Interviewer: The target is a PadR family transcriptional regulator from Saccharothrix saharensis, and the binder is a nanobody, numbered sequentially along its chain.

Target: MTPHTRVVLAAVLANHARGEETYGSAVSTERGMYPATVIPILHRIEVLGWLTSRVESDDEWPGDRPRRRYYRPVPGYDARIRDALAEADRRRPLPTLAPLPAKRRTNPG

Starting design: QVQLQESGGGLVQAGGSLRLSCAASGSISSFNNLTWYRQAPGKQREWVATMIRSGSTSYASSVEGRFTLSRDNAKNTVYLQMNSLKPEDTAVYYCNLGLPGREYWGQGTQVTVSS

In silico complex, binder last:
Amino acid sequence: MTPHTRVVLAAVLANHARGEETYGSAVSTERGMYPATVIPILHRIEVLGWLTSRVESDDEWPGDRPRRRYYRPVPGYDARIRDALAEADRRRPLPTLAPLPAKRRTNPG
Amino acid sequence: QVQLQESGGGLVQAGGSLRLSCAASGSISSFNNLTWYRQAPGKQREWVATMIRSGSTSYASSVEGRFTLSRDNAKNTVYLQMNSLKPEDTAVYYCNLGLPGREYWGQGTQVTVSS
């Protein structure tokens, strides 16, 4: 599981815990990733069957932009995703996924 | 369009077994997930089990170890094997097949477990 995939999945789980669905540009903004990186990751994870999605409804869509695609864990799979992230973290720890850290002591880039 | 039809429900004594089937009118190999829900009278619908595209499964804690999902892609059918049934398992069971941006539901099959 790549670092970028772990970041995207962690974002999806965090939003899901708050009762929210996830769309690509929100992840891009929150995690400092290009949409061209985030969107293919979301699609690939959905094809694996870990996520499901929906297109923004008429009630939600303002009409002045393309409709968003909202992602969430497949029913009953949020725990499995969490376990997969915990296993990946045991093998190769990542920095905390808190909002943009200022500067890391050990990580110049 | 995909049509789903559940079958295999019925009346069974506690400790008994049933095998539910969900027959699809189209290929099930292309779906992201194959999911069973149940709804008892006066209760909210509850998630029971999910199989994802890889064949990996997840179960609600109340049924884990007793229920087993499987599929037969050639017959376009999903199965729920229910063993060691309890009165608490009494419900209408619904099959759900999920794709990006859409899902399909069956009409449900009644399972009644007598004490």

Where is the site?

Designer: It spans the target's helical residues H43, E46, V47, L48, Y77 and R80, strand residues T52, S53, R69 and R72, and loop residues G49, W50 and V74 to G76. All structures and binding effects here are model predictions, not experimental findings.

Interviewer: Rate N32S, in the binder's CDR1, as positive, negative or null for affinity.

Designer: Positive, the model predicts. N32 hydrogen-bonds to the backbone of target E46. Serine keeps that bond, adds one to V47's backbone and rests against V47, while binder P100 gains contact with target H43 and V47. The shorter side chain probably lets the helix sit closer. This design becomes the incumbent.

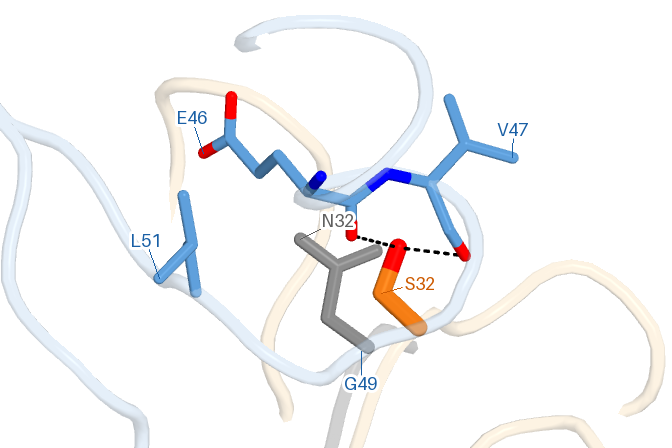
N32S beside target E46, V47 and G49, with the old side chain gray, the new one orange and target residues blue. Each close-up shows one of several predicted models, with close polar atoms joined by dashes; the discussion ignores those that don't recur across predictions.

Interviewer: Do I52L in CDR2 and L99V in CDR3 leave binding increased, decreased or unchanged?

Designer: Decreased, in the prediction. I52 lies against target G49 and Y77, but leucine, branching farther out, keeps only Y77. Binder S32 also loses V47. Position 99 only grazes target E46 either way, so I suspect the leucine, though the edits aren't separated.

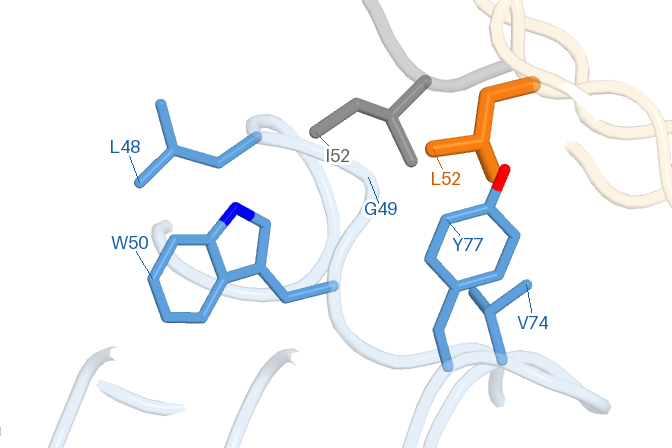
I52L near target G49, V74 and Y77.

Interviewer: Describe the consequence of S56L, in CDR2.

Designer: Decline, and a large predicted one. S56 hydrogen-bonds to target Y77 through both side chain and backbone. Leucine loses those bonds and hardly reaches the tyrosine, suggesting this spot needs a polar partner.

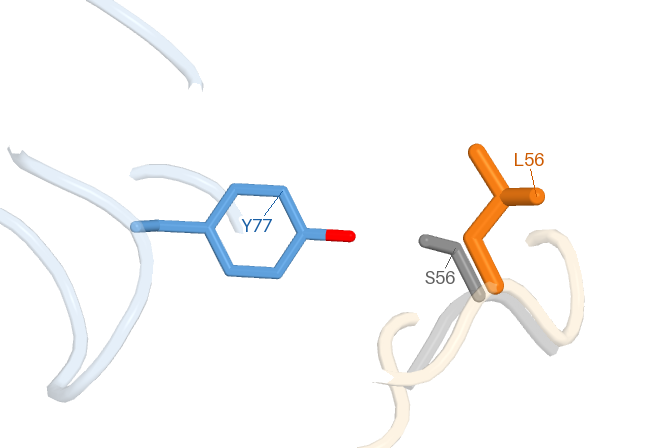
S56L beside target Y77.

Interviewer: Does the S32Y design lose affinity?

Designer: Yes, it is predicted to lose a great deal. Tyrosine touches target E46 and V47 but gives up serine's bonds to their backbone, and binder P100 leaves V47. The ring is probably too large to put its hydroxyl where serine's sits.

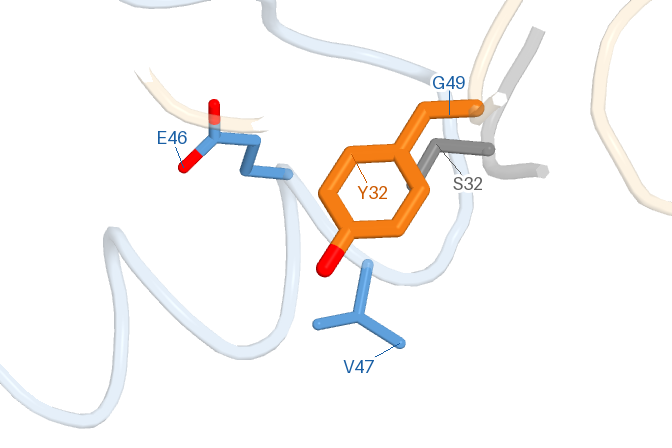
S32Y beside target E46, V47 and G49.

Interviewer: True or false: S32L with S56D would outperform the incumbent.

Designer: False, it is expected to underperform. D56 keeps the bonds to target Y77 and adds a salt bridge to R80. But L32 cannot bond to the helix backbone as serine does, and binder P100 loses H43, E46 and V47. Those losses may outweigh the bridge.

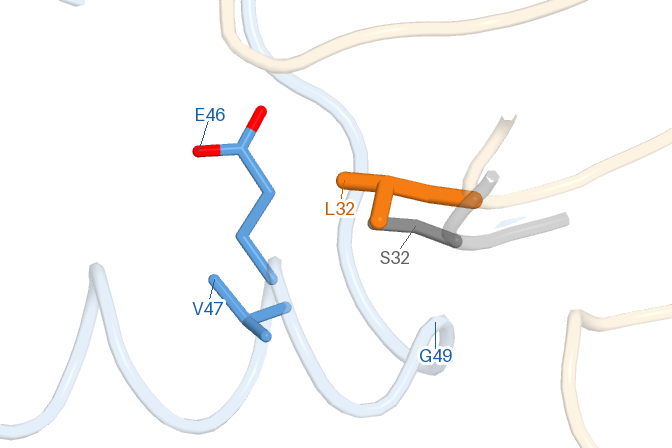
S32L beside target E46, V47 and G49.

Interviewer: How do you rate N33L in CDR1 with P100H in CDR3?

Designer: Strongly negative, most likely. In the incumbent, N33 touches target V74, and P100 sits against H43, E46 and V47. The model cannot place the edited binder reliably, so there are no new contacts to show which edit is responsible.

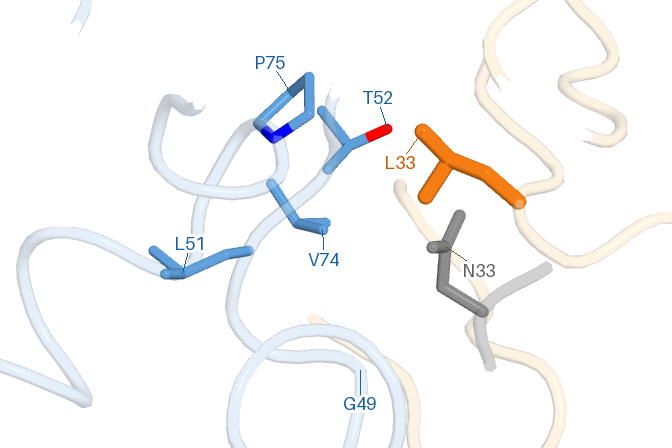
N33L near target T52, V74 and P75.

Interviewer: Classify the effect of T50I, in CDR2, on binding.

Designer: Greatly decreased, by prediction, with no dependable binding arrangement. T50 touches target V74 and Y77 and hydrogen-bonds to P75's backbone. Isoleucine replaces the hydroxyl with a larger hydrocarbon group, which could both remove that bond and crowd the loop.

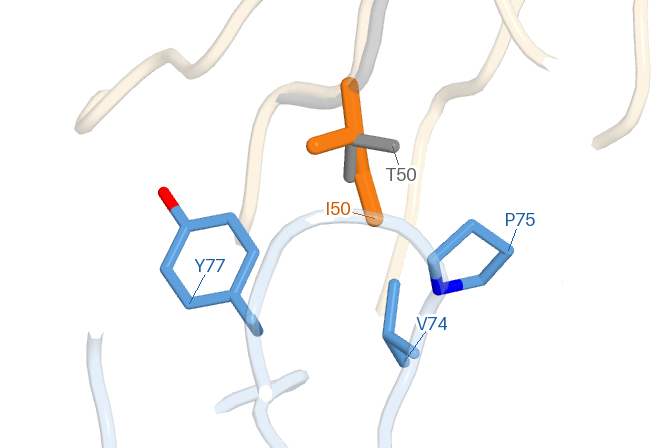
T50I, laid onto the earlier design's pose, near target V74, P75 and Y77.

Interviewer: A verdict on I52Q with L99Y?

Designer: Decline, predicted to be steep, and again the placement is uncertain. Polar glutamine may suit I52's patch on target G49 and Y77 poorly, or tyrosine may be too bulky where L99 brushes E46. I can't tell which. The incumbent still carries only N32S.

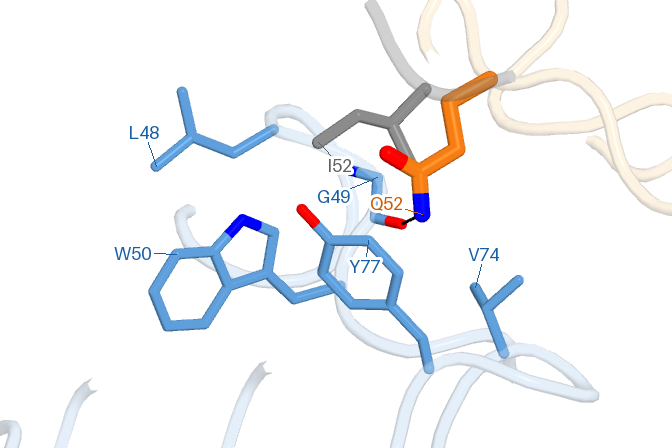
I52Q near target G49, V74 and Y77.

Interviewer: Does S56D with S58P, both in CDR2, cost affinity?

Designer: No, the pair is predicted to gain affinity. D56 bonds to target Y77 and forms a salt bridge with R80. P58 keeps serine's contact with G76 and Y77, though the bond to G76's backbone goes, as does binder T57's bond to R80. Charge pairing and a stiffer backbone could each help, and neither is isolated. Both edits join the incumbent.

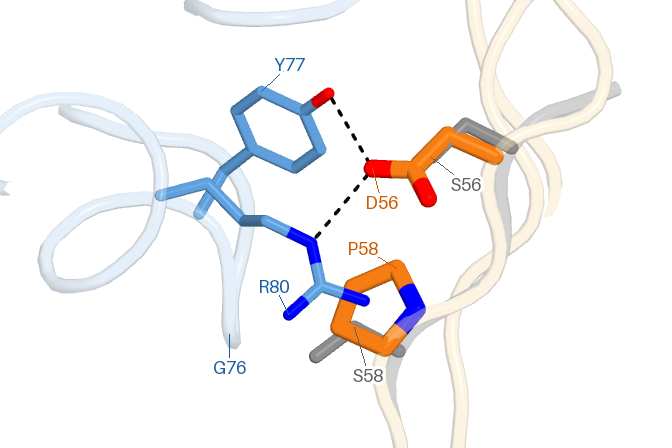
S58P and S56D beside target G76, Y77 and R80.

Interviewer: True or false: P58Q would beat that incumbent.

Designer: False, it is expected to fall far short. Glutamine still touches target G76 and Y77, so local contacts explain little. Farther off, binder S32 loses its bond to V47, and binder R53 its backbone bond to L48. A long, flexible side chain may shift the fit where compact proline or serine does not.

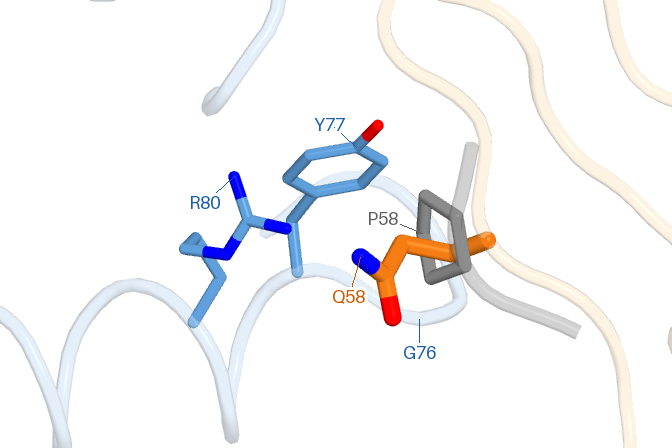
P58Q beside target G76, Y77 and R80.

Interviewer: Rate S32L as the only edit to the incumbent.

Designer: Negative, most likely. Leucine touches target E46 and V47 without serine's hydrogen bonds, and binder R53 loses its bonds to V47 and L48. This supports the suspicion that leucine held back the earlier design pairing it with S56D.

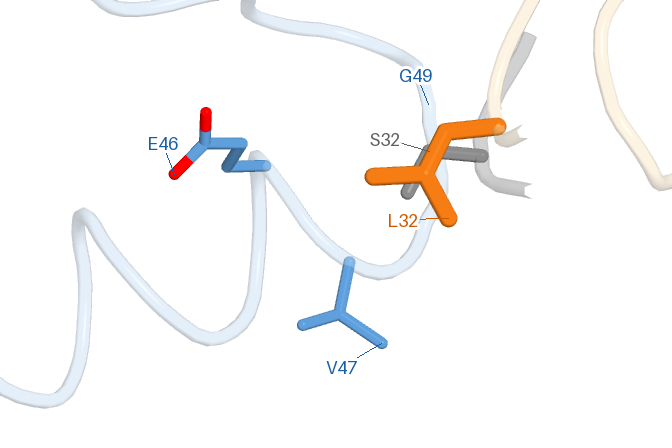
S32L next to target E46, V47 and G49.

Interviewer: How would you classify binding with S32R and P100D?

Designer: Decreased, the model says. R32 trades serine's backbone bonds for a salt bridge with target E46, and binder E103 gains one with R72. But D100 holds none of proline's contacts with H43, E46 and V47, and binder G101 loses its bond to E46. The new charge pairs apparently don't repay the lost fit.

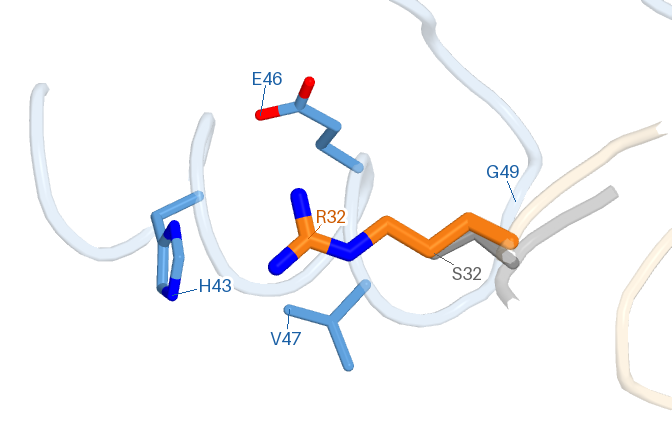
S32R near target H43, E46 and V47.

Interviewer: And S32I with R53D?

Designer: Decline, a large one in the prediction. I32 touches target E46 and G49 but loses serine's bonds. R53, in CDR2, bonds to the backbone of V47 and L48 and lies against L48, whereas D53 makes no lasting contact. Helix ends like this expose carbonyl oxygens, which should suit arginine better than aspartate, though either edit could cause the drop.

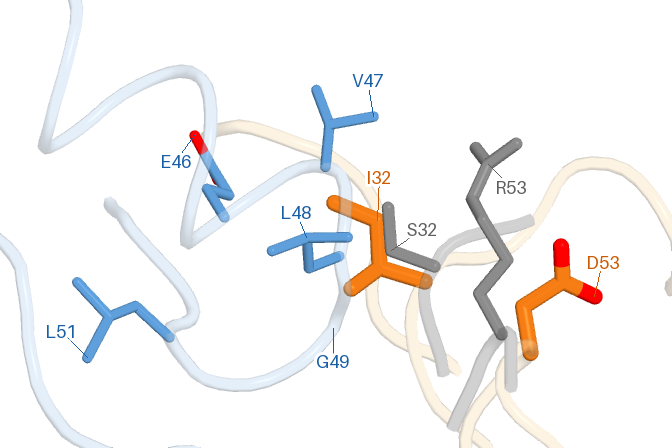
S32I and R53D near target E46, V47, L48 and G49.

Interviewer: Does N33F give up affinity?

Designer: No, it gains predicted affinity. Asparagine touches only target V74, while phenylalanine spans V74 and T52. Binder E103 also picks up a hydrogen bond to T52 and a salt bridge with R72. The flat ring plausibly covers this patch and helps seat CDR3. Leucine here came only with P100H, so that design doesn't rule out nonpolar side chains. N33F joins the incumbent.

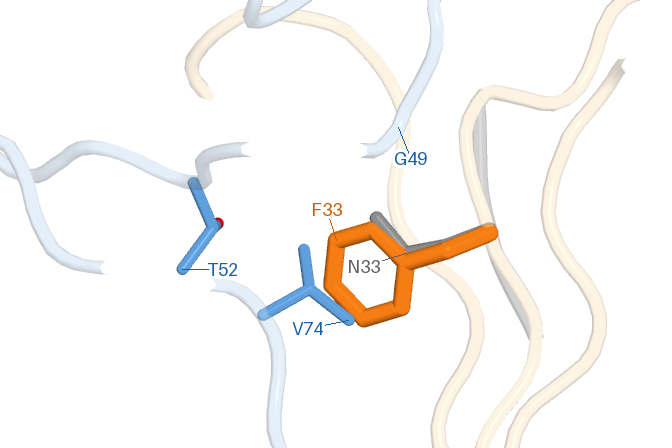
N33F beside target G49, T52 and V74.

Interviewer: True or false: S32W would now outperform the incumbent.

Designer: False, it is predicted to do far worse. Tryptophan lies against target E46 and V47 without serine's bonds. Binder R53 slips off L48, P58 off G76 and P100 off V47. New contacts appear, including binder F33 with target P75, but the bulk seems to push the binder into a poorer fit.

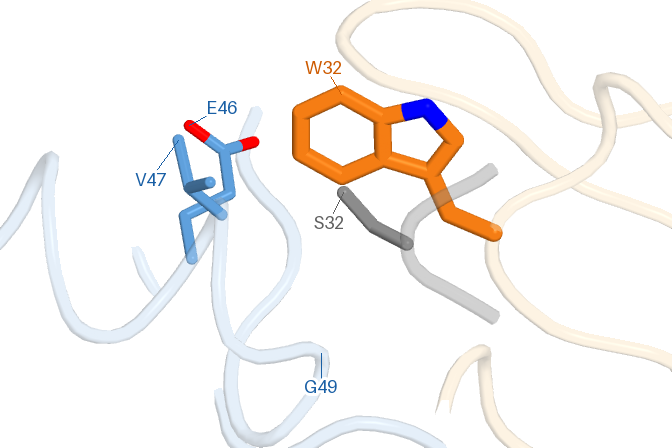
S32W beside target E46, V47 and G49.

Interviewer: Rate I52M with P100T.

Designer: Strongly negative, most likely. Methionine keeps target G49 and Y77 and adds V74, but threonine loses proline's contact with V47 and only skims E46. Binder S32 and R53 both lose their bonds to the helix backbone. Either edit might dislodge them, and the incumbent stays.

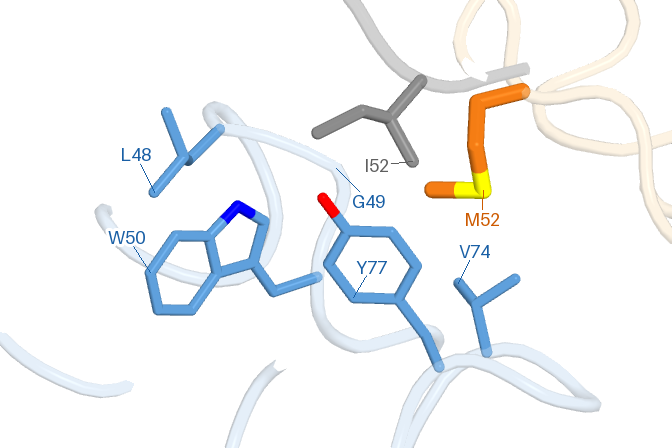
I52M near target G49, V74 and Y77.

Interviewer: Which design is best overall?

Designer: The one carrying N32S, N33F, S56D and S58P. It is predicted to bind far better than the start, with a confidently modelled interface.

Final design: QVQLQESGGGLVQAGGSLRLSCAASGSISSFSFLTWYRQAPGKQREWVATMIRSGDTPYASSVEGRFTLSRDNAKNTVYLQMNSLKPEDTAVYYCNLGLPGREYWGQGTQVTVSS

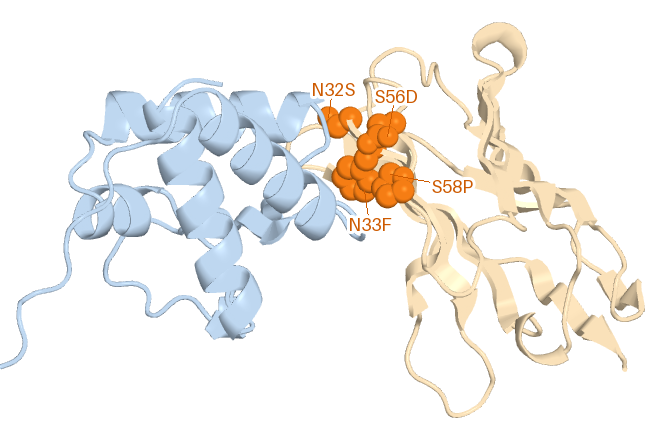
The whole final complex, with the target pale blue, the binder pale orange and side chains that differ from the start as orange spheres.

Interviewer: What does this target want from a binder?

Designer: At the E46 to L48 helix end, the predictions favor hydrogen bonds to the target's backbone, from a small serine at binder position 32 and from R53, with P100 against V47. They favor an aromatic ring at 33 over target T52 and V74, with binder E103 reaching R72. Along the target's P75 to R80 stretch, they favor T50's hydroxyl, branched I52, an aspartate at 56 facing Y77 and R80, and compact proline at 58. The binder's T35, Y37 and W47 also meet P75, though none is varied.

The predictions argue against bulk at 32, glutamine at 58, and replacing the hydrogen-bonding side chains at 32, 50 or 56 with hydrocarbon. They also favor keeping I52, R53, L99 and P100, less certainly, since those change only in paired edits.